The binder, an antibody Fv, covers a patch of a DUF3081 domain-containing protein made of several β-strands, the end of a helix and the adjoining loops. The strands mix acidic side chains with aromatic and aliphatic ones. The heavy chain (HC) lies mainly over these strands, while the light chain (LC) meets the helix end and the loop that follows it.

Target sequence: MKSKTYDIINQLLLEYETGVRKNDDITIHEVIGLHEEKGVIFGALEVEYNDYCYLIHFEIGNRWVFPSKNDIKEIENTLFNIIDEEIKKHFKN

Starting design: VH: QVQLVQSGAEVKKPGASVKVSCKASGYTSPIFFLHWVRQAPGQGLEWIGKIFTAFDSTHFNQKFEDRATLTVDRSTSTVYMELSSLRSEDTAVYYCAKDRKKILYYWGQGTTVTVSS VL: DIQMTQSPSSLSASVGDRVTITCRTSGNVYKLLAWYQQKPGKAPKLLIYNADDLADAVPSRFSGSGSGTDYTLTISSLQPEDFATYYCQHYLRASRTFGGGTKVEIK

Residues are numbered sequentially along each chain, not by an antibody numbering scheme. All structures and outcomes here are predictions from a model, and none has been checked by experiment. Each candidate is made from the running best and compared with it.

## Candidate 1: HC 31 and 33

Changing HC isoleucine 31 to methionine and phenylalanine 33 to glutamate is predicted to be severely damaging. In the starting design both CDR-H1 residues rest on target Cys53, and Phe33 also covers target His29 and Glu46. The variant cannot be placed reliably. A carboxylate beside target Glu46 could be repelled, but the two substitutions cannot be judged separately.

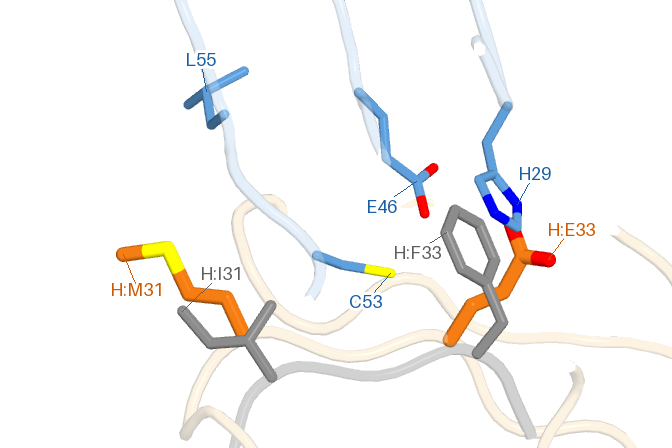
HC Glu33 and Met31 near target His29, Glu46 and Cys53, with old side chains gray, new ones orange and target residues blue. Dashes in these pictures mark polar contacts in a single prediction; only those that persist from model to model count as bonds in the text.

## Candidate 2: HC 52

HC phenylalanine 52 to isoleucine scores below the running best. In CDR-H2, the ring lies against target Glu46 and Cys53, whereas isoleucine reaches only Glu46. HC Lys102 also loses its hydrogen bond to the backbone of target Tyr16. A branched side chain seems a poor replacement for the flat ring.

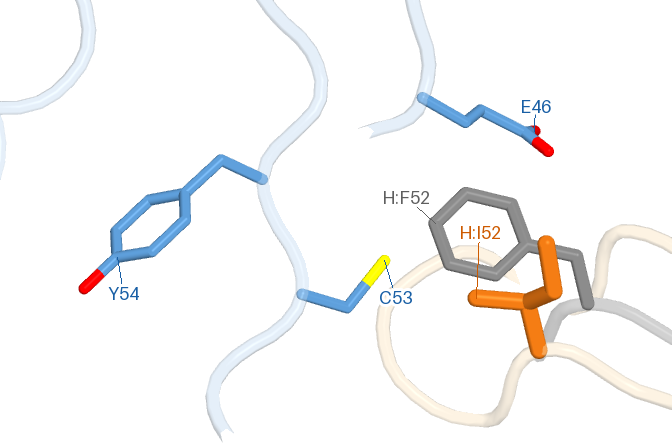
HC phenylalanine 52 to isoleucine, with target Glu46, Cys53 and Tyr54.

## Candidate 3: HC 55 and 102

With HC phenylalanine 55 to tyrosine and lysine 102 to tyrosine, predicted binding is far weaker. Phe55 had packed against target Ile32 and Leu55, while Lys102, in CDR-H3, hydrogen-bonded to the backbone of target Tyr16, Glu17 and Ile28. No dependable pose emerges. Tyrosine cannot mimic an ammonium group among backbone carbonyls, which is a plausible cause, though position 55 may contribute.

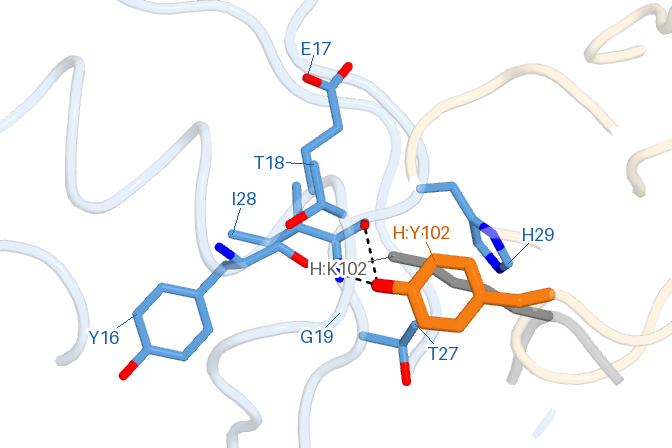
HC lysine 102 to tyrosine, with target residues including Tyr16, Glu17 and Ile28.

## Candidate 4: LC 50

LC asparagine 50 to aspartate is predicted to be tolerated, with no clear gain, and is not kept. A hydrogen bond from CDR-L2 to target Lys22 becomes a salt bridge. Charged groups are costly to strip of water, which may cancel the added attraction.

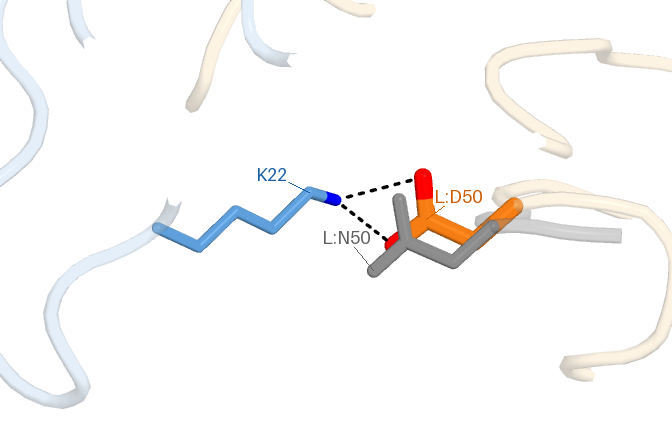
LC asparagine 50 to aspartate, with target Lys22.

## Candidate 5: LC 30 and 91

Substituting LC tyrosine 30 to arginine and tyrosine 91 to alanine makes the design less likely to bind, by the model. Tyr30 had rested on target Val20, and Tyr91 only grazed target Thr18. The variant's placement is uncertain. Arginine may suit the nonpolar valine poorly, or Tyr91 may support the antibody's own loops.

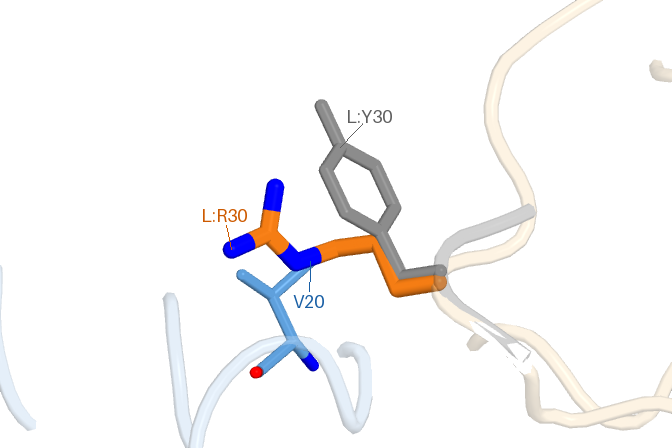
LC tyrosine 30 to arginine near target Val20, with the variant overlaid on the earlier pose.

## Candidate 6: HC 31 and 99

HC isoleucine 31 to tryptophan, together with aspartate 99 to tyrosine, scores far below the running best. Ile31 had touched target Cys53, and Asp99 sat near the like charge of target Glu48. Removing that repulsion sounds helpful, yet the model finds no convincing complex. Either large ring could crowd the interface.

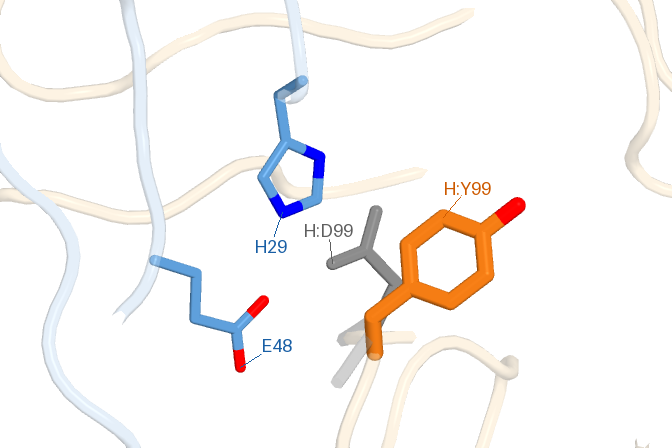
HC aspartate 99 to tyrosine near target His29 and Glu48, with the variant overlaid on the earlier pose.

## Candidate 7: HC 57

Predicted binding is essentially unchanged by HC serine 57 to arginine, so serine stays. Serine hardly reaches target Glu30 and Glu46, whereas arginine forms salt bridges with both and leans on target Ile32. Meanwhile HC Phe55 loses its own contact with Ile32, so gains and losses may balance.

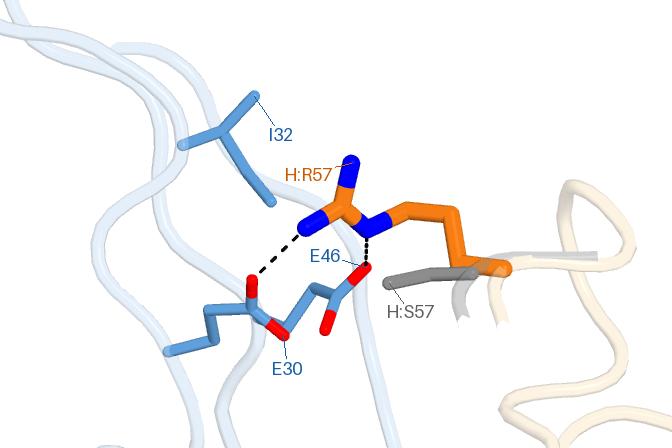
HC serine 57 to arginine, with target Glu30, Ile32 and Glu46.

## Candidate 8: LC 30

LC tyrosine 30 to serine scores level with the running best and is not adopted. Packing against target Val20 dwindles to a glancing touch, which suggests that this CDR-L1 ring contributes little.

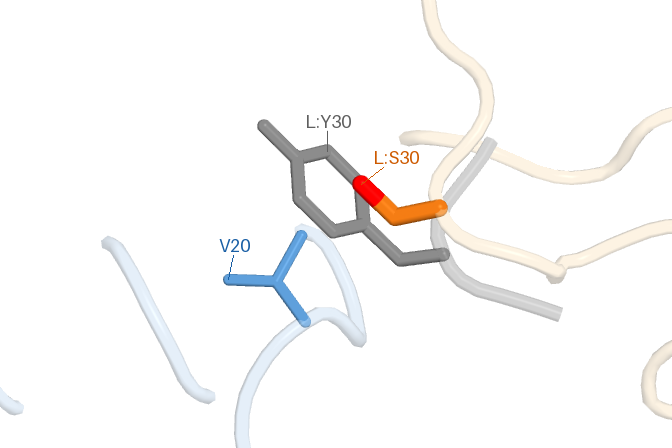
LC tyrosine 30 to serine, with target Val20.

## Candidate 9: HC 29 and 99

The pairing of HC serine 29 to aspartate and aspartate 99 to asparagine is predicted to be highly damaging. Ser29 had lain against target Tyr52, with Asp99 close to target Glu48. No trustworthy pose results. Asp29 may be repelled by the acidic region around target Asp51. Alternatively, Asp99 may help organize CDR-H3, since both candidates that replace it fare badly.

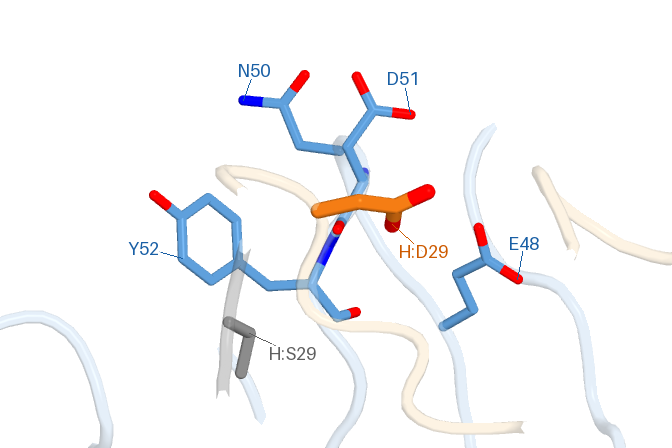
HC serine 29 to aspartate near target Glu48, Asp51 and Tyr52, with the variant overlaid on the earlier pose.

## Candidate 10: HC 33 and 55

With HC phenylalanine 33 to leucine and phenylalanine 55 to glutamine, predicted binding is stronger, and this becomes the running best. Leu33 keeps target His29 but gives up Glu46 and Cys53. Gln55 keeps target Leu55 but releases Ile32, and HC Lys102 leaves target His29. Contacts are lost, so they do not explain the gain, and neither substitution can be credited alone.

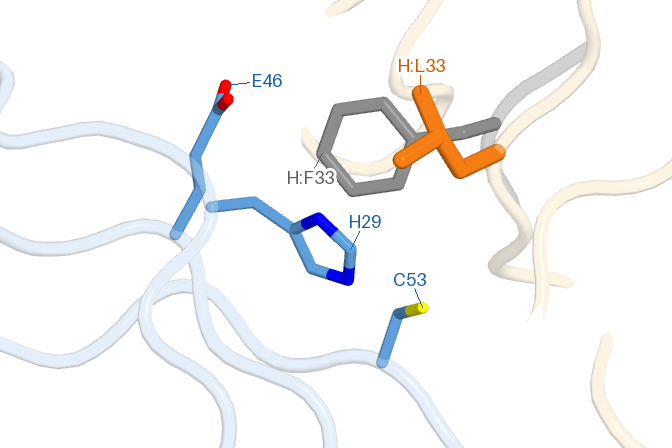
HC phenylalanine 33 to leucine, with target His29, Glu46 and Cys53.

## Candidate 11: HC 31 and LC 30

Combining HC isoleucine 31 to valine with LC tyrosine 30 to leucine scores below the running best. The new side chains retain their partners, target Cys53 and Val20 respectively. Elsewhere, HC Phe52 gains target His29 while LC Leu92 loses target Thr18. The fit may shift slightly, but the cause is unclear.

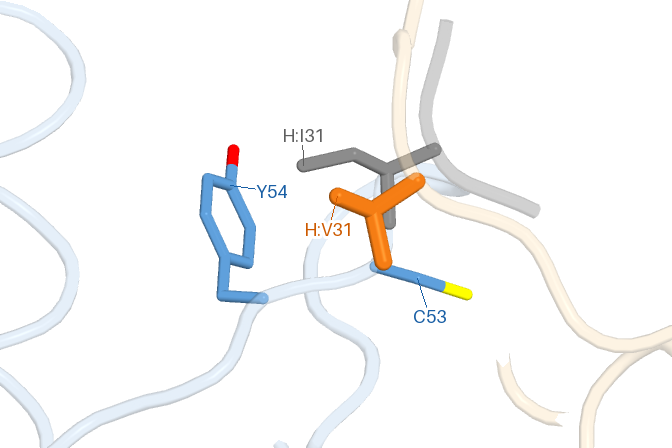
HC isoleucine 31 to valine, with target Cys53 and Tyr54.

## Candidate 12: HC 29 and 31

HC serine 29 to lysine plus isoleucine 31 to asparagine is predicted to be advantageous, and both are carried forward. Lys29 lies against target Tyr52 as serine did, while Asn31 only brushes target Tyr52 and Cys53. HC Gln55 gains a hydrogen bond to target Glu46. That bond, or added positive charge near an acidic surface, could account for the improvement.

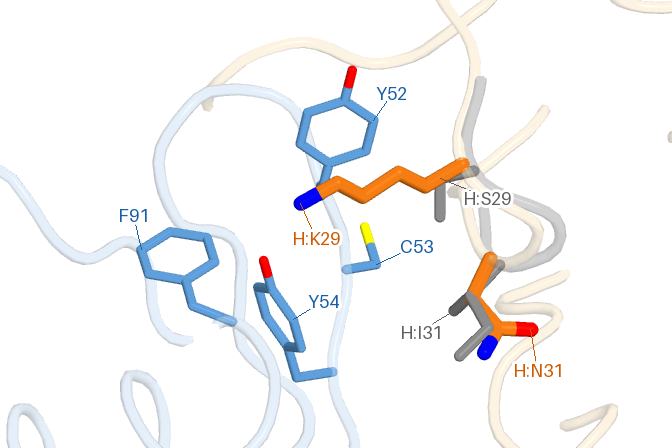
HC serine 29 to lysine and isoleucine 31 to asparagine, with target residues including Tyr52 and Cys53.

## Candidate 13: HC 54

After HC alanine 54 to proline, the design is far more likely to bind, by the model, and becomes the running best. Alanine scarcely met target Tyr54 and Leu55, whereas proline packs against target Cys53. CDR-H1 adjusts too: HC Tyr27 hydrogen-bonds to the backbone of target Asp51, and HC Asn31 takes over from Lys29 against target Tyr52. Proline restricts the backbone, so it may hold CDR-H2 in a shape that seats both loops well.

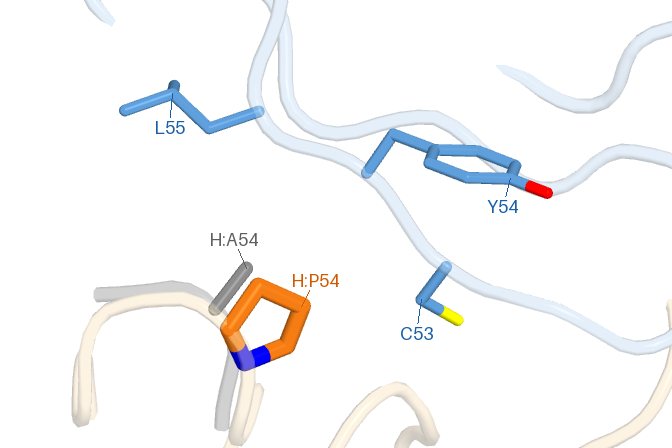
HC alanine 54 to proline, with target Cys53, Tyr54 and Leu55.

## Candidate 14: HC 101 and 102

Predicted binding weakens with HC lysine 101 to phenylalanine and lysine 102 to arginine. Phe101 keeps the backbone hydrogen bond to target Glu48 and adds packing there, but removes a positive charge beside that acid. Arg102 still bonds to the backbone of target Glu17, but exchanges Ile28 for Thr18. Either the lost charge or the altered bonding could be responsible.

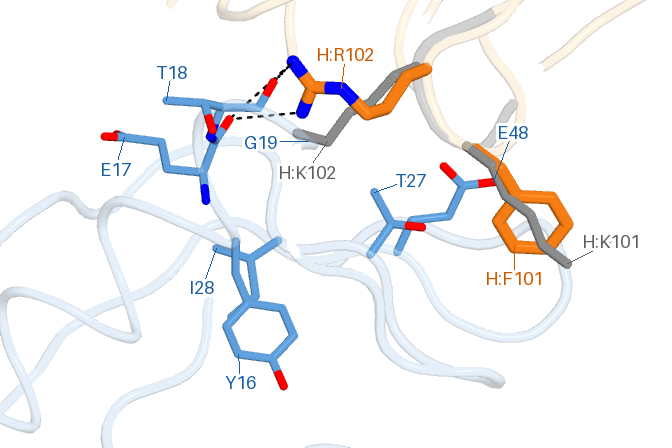
HC lysine 101 to phenylalanine and lysine 102 to arginine, with target residues including Glu17, Thr18, Ile28 and Glu48.

## Candidate 15: LC 30 and 92

LC tyrosine 30 to glycine with leucine 92 to phenylalanine is predicted to be neutral, and the running best stands. Gly30 has no stable contact, while Phe92, in CDR-L3, keeps target Thr18 and extends to Val20. The new ring may compensate, although candidate 8 already suggests that Tyr30 is dispensable.

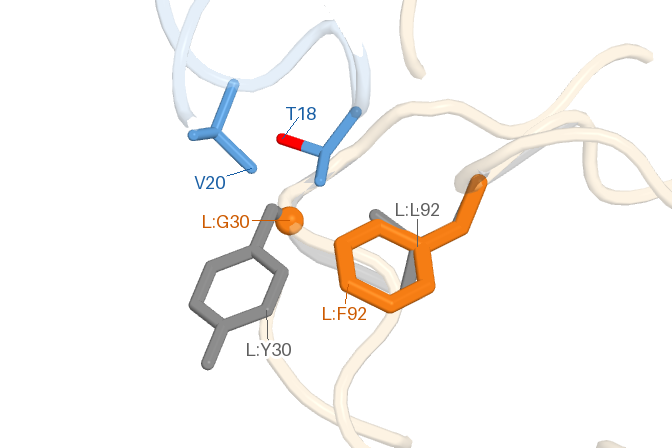
LC tyrosine 30 to glycine and leucine 92 to phenylalanine, with target Thr18 and Val20.

## Candidate 16: HC 31 and 52

Changing HC asparagine 31 to glycine and phenylalanine 52 to asparagine scores far below the running best. Gly31 preserves a backbone hydrogen bond with target Cys53 but loses the packing on Tyr52. Asn52 bonds to target Glu46, replacing a ring that covered Glu46, Cys53 and Tyr54, and HC Pro54 comes away from target Cys53. New salt bridges from HC Lys50 to target Glu30 and Glu46 apparently cannot offset the lost packing.

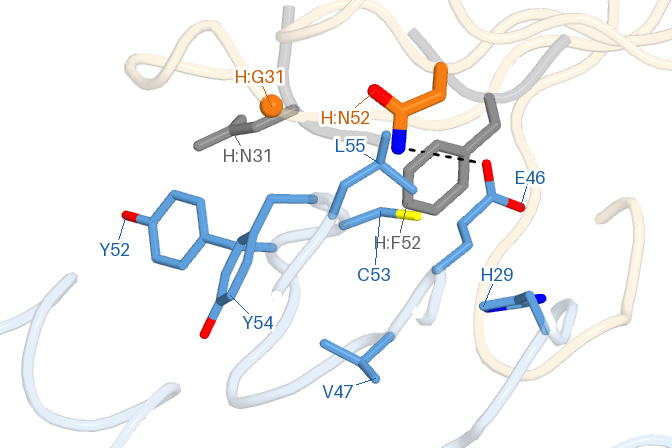
HC asparagine 31 to glycine and phenylalanine 52 to asparagine, with target residues including Glu46, Tyr52, Cys53 and Tyr54.

## Candidate 17: HC 52

HC phenylalanine 52 to tyrosine is predicted to be damaging. Tyrosine keeps the ring's contacts, adds target His29 and hydrogen-bonds to the backbone of target Val47 and Tyr54. However, HC Tyr27 loses its bond to target Asp51. Accommodating the hydroxyl may displace CDR-H1 or carry a desolvation cost.

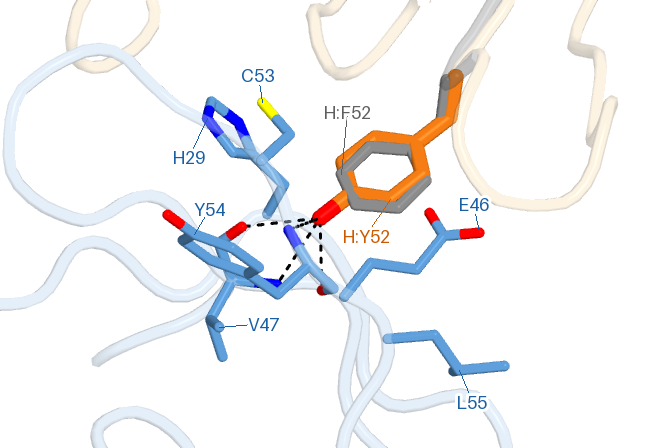
HC phenylalanine 52 to tyrosine, with target residues including His29, Val47 and Tyr54.

## What the target favors

The best design overall is candidate 13, which scores far above the start and has a confidently modelled interface. It carries HC Lys29, Asn31, Leu33, Pro54 and Gln55, with LC unchanged.

Final design: VH: QVQLVQSGAEVKKPGASVKVSCKASGYTKPNFLLHWVRQAPGQGLEWIGKIFTPQDSTHFNQKFEDRATLTVDRSTSTVYMELSSLRSEDTAVYYCAKDRKKILYYWGQGTTVTVSS VL: DIQMTQSPSSLSASVGDRVTITCRTSGNVYKLLAWYQQKPGKAPKLLIYNADDLADAVPSRFSGSGSGTDYTLTISSLQPEDFATYYCQHYLRASRTFGGGTKVEIK

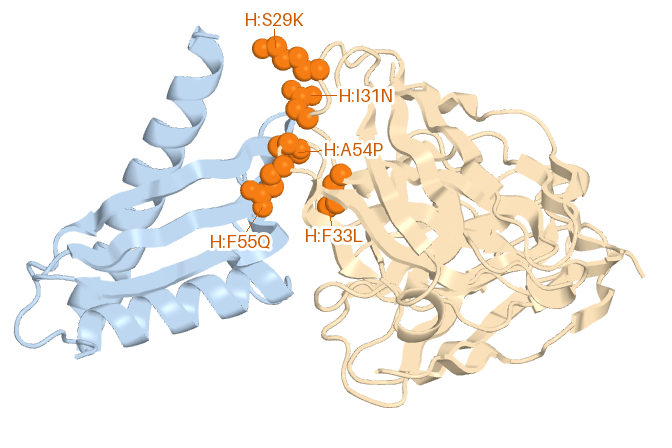
The final complex, with the target pale blue, the binder pale orange and side chains that differ from the start as orange spheres.

The predictions favor close, nonpolar packing around target Cys53, supplied by phenylalanine at HC 52 and proline at HC 54. These have the clearest support, since each position was varied alone. Asn31 adjoins them on target Tyr52, Leu33 covers target His29, and Gln55 bonds to target Glu46, although these HC residues arrived in paired substitutions.

In CDR-H3, the model favors keeping the basic residues: Arg100 pairs with target Asp51, Lys101 sits by target Glu48, and Lys102 bonds to the backbone of target Glu17 and Ile28. LC Leu92 and Arg93 hold target Thr18, while LC 30 tolerates small side chains.

The predictions argue against replacing HC Phe52 and, less certainly, against adding acids to CDR-H1 or replacing HC Asp99 or Lys102. Extra salt bridges from HC 57 or LC 50 bring no predicted benefit. On this surface, a well-seated loop appears to matter more than additional contacts.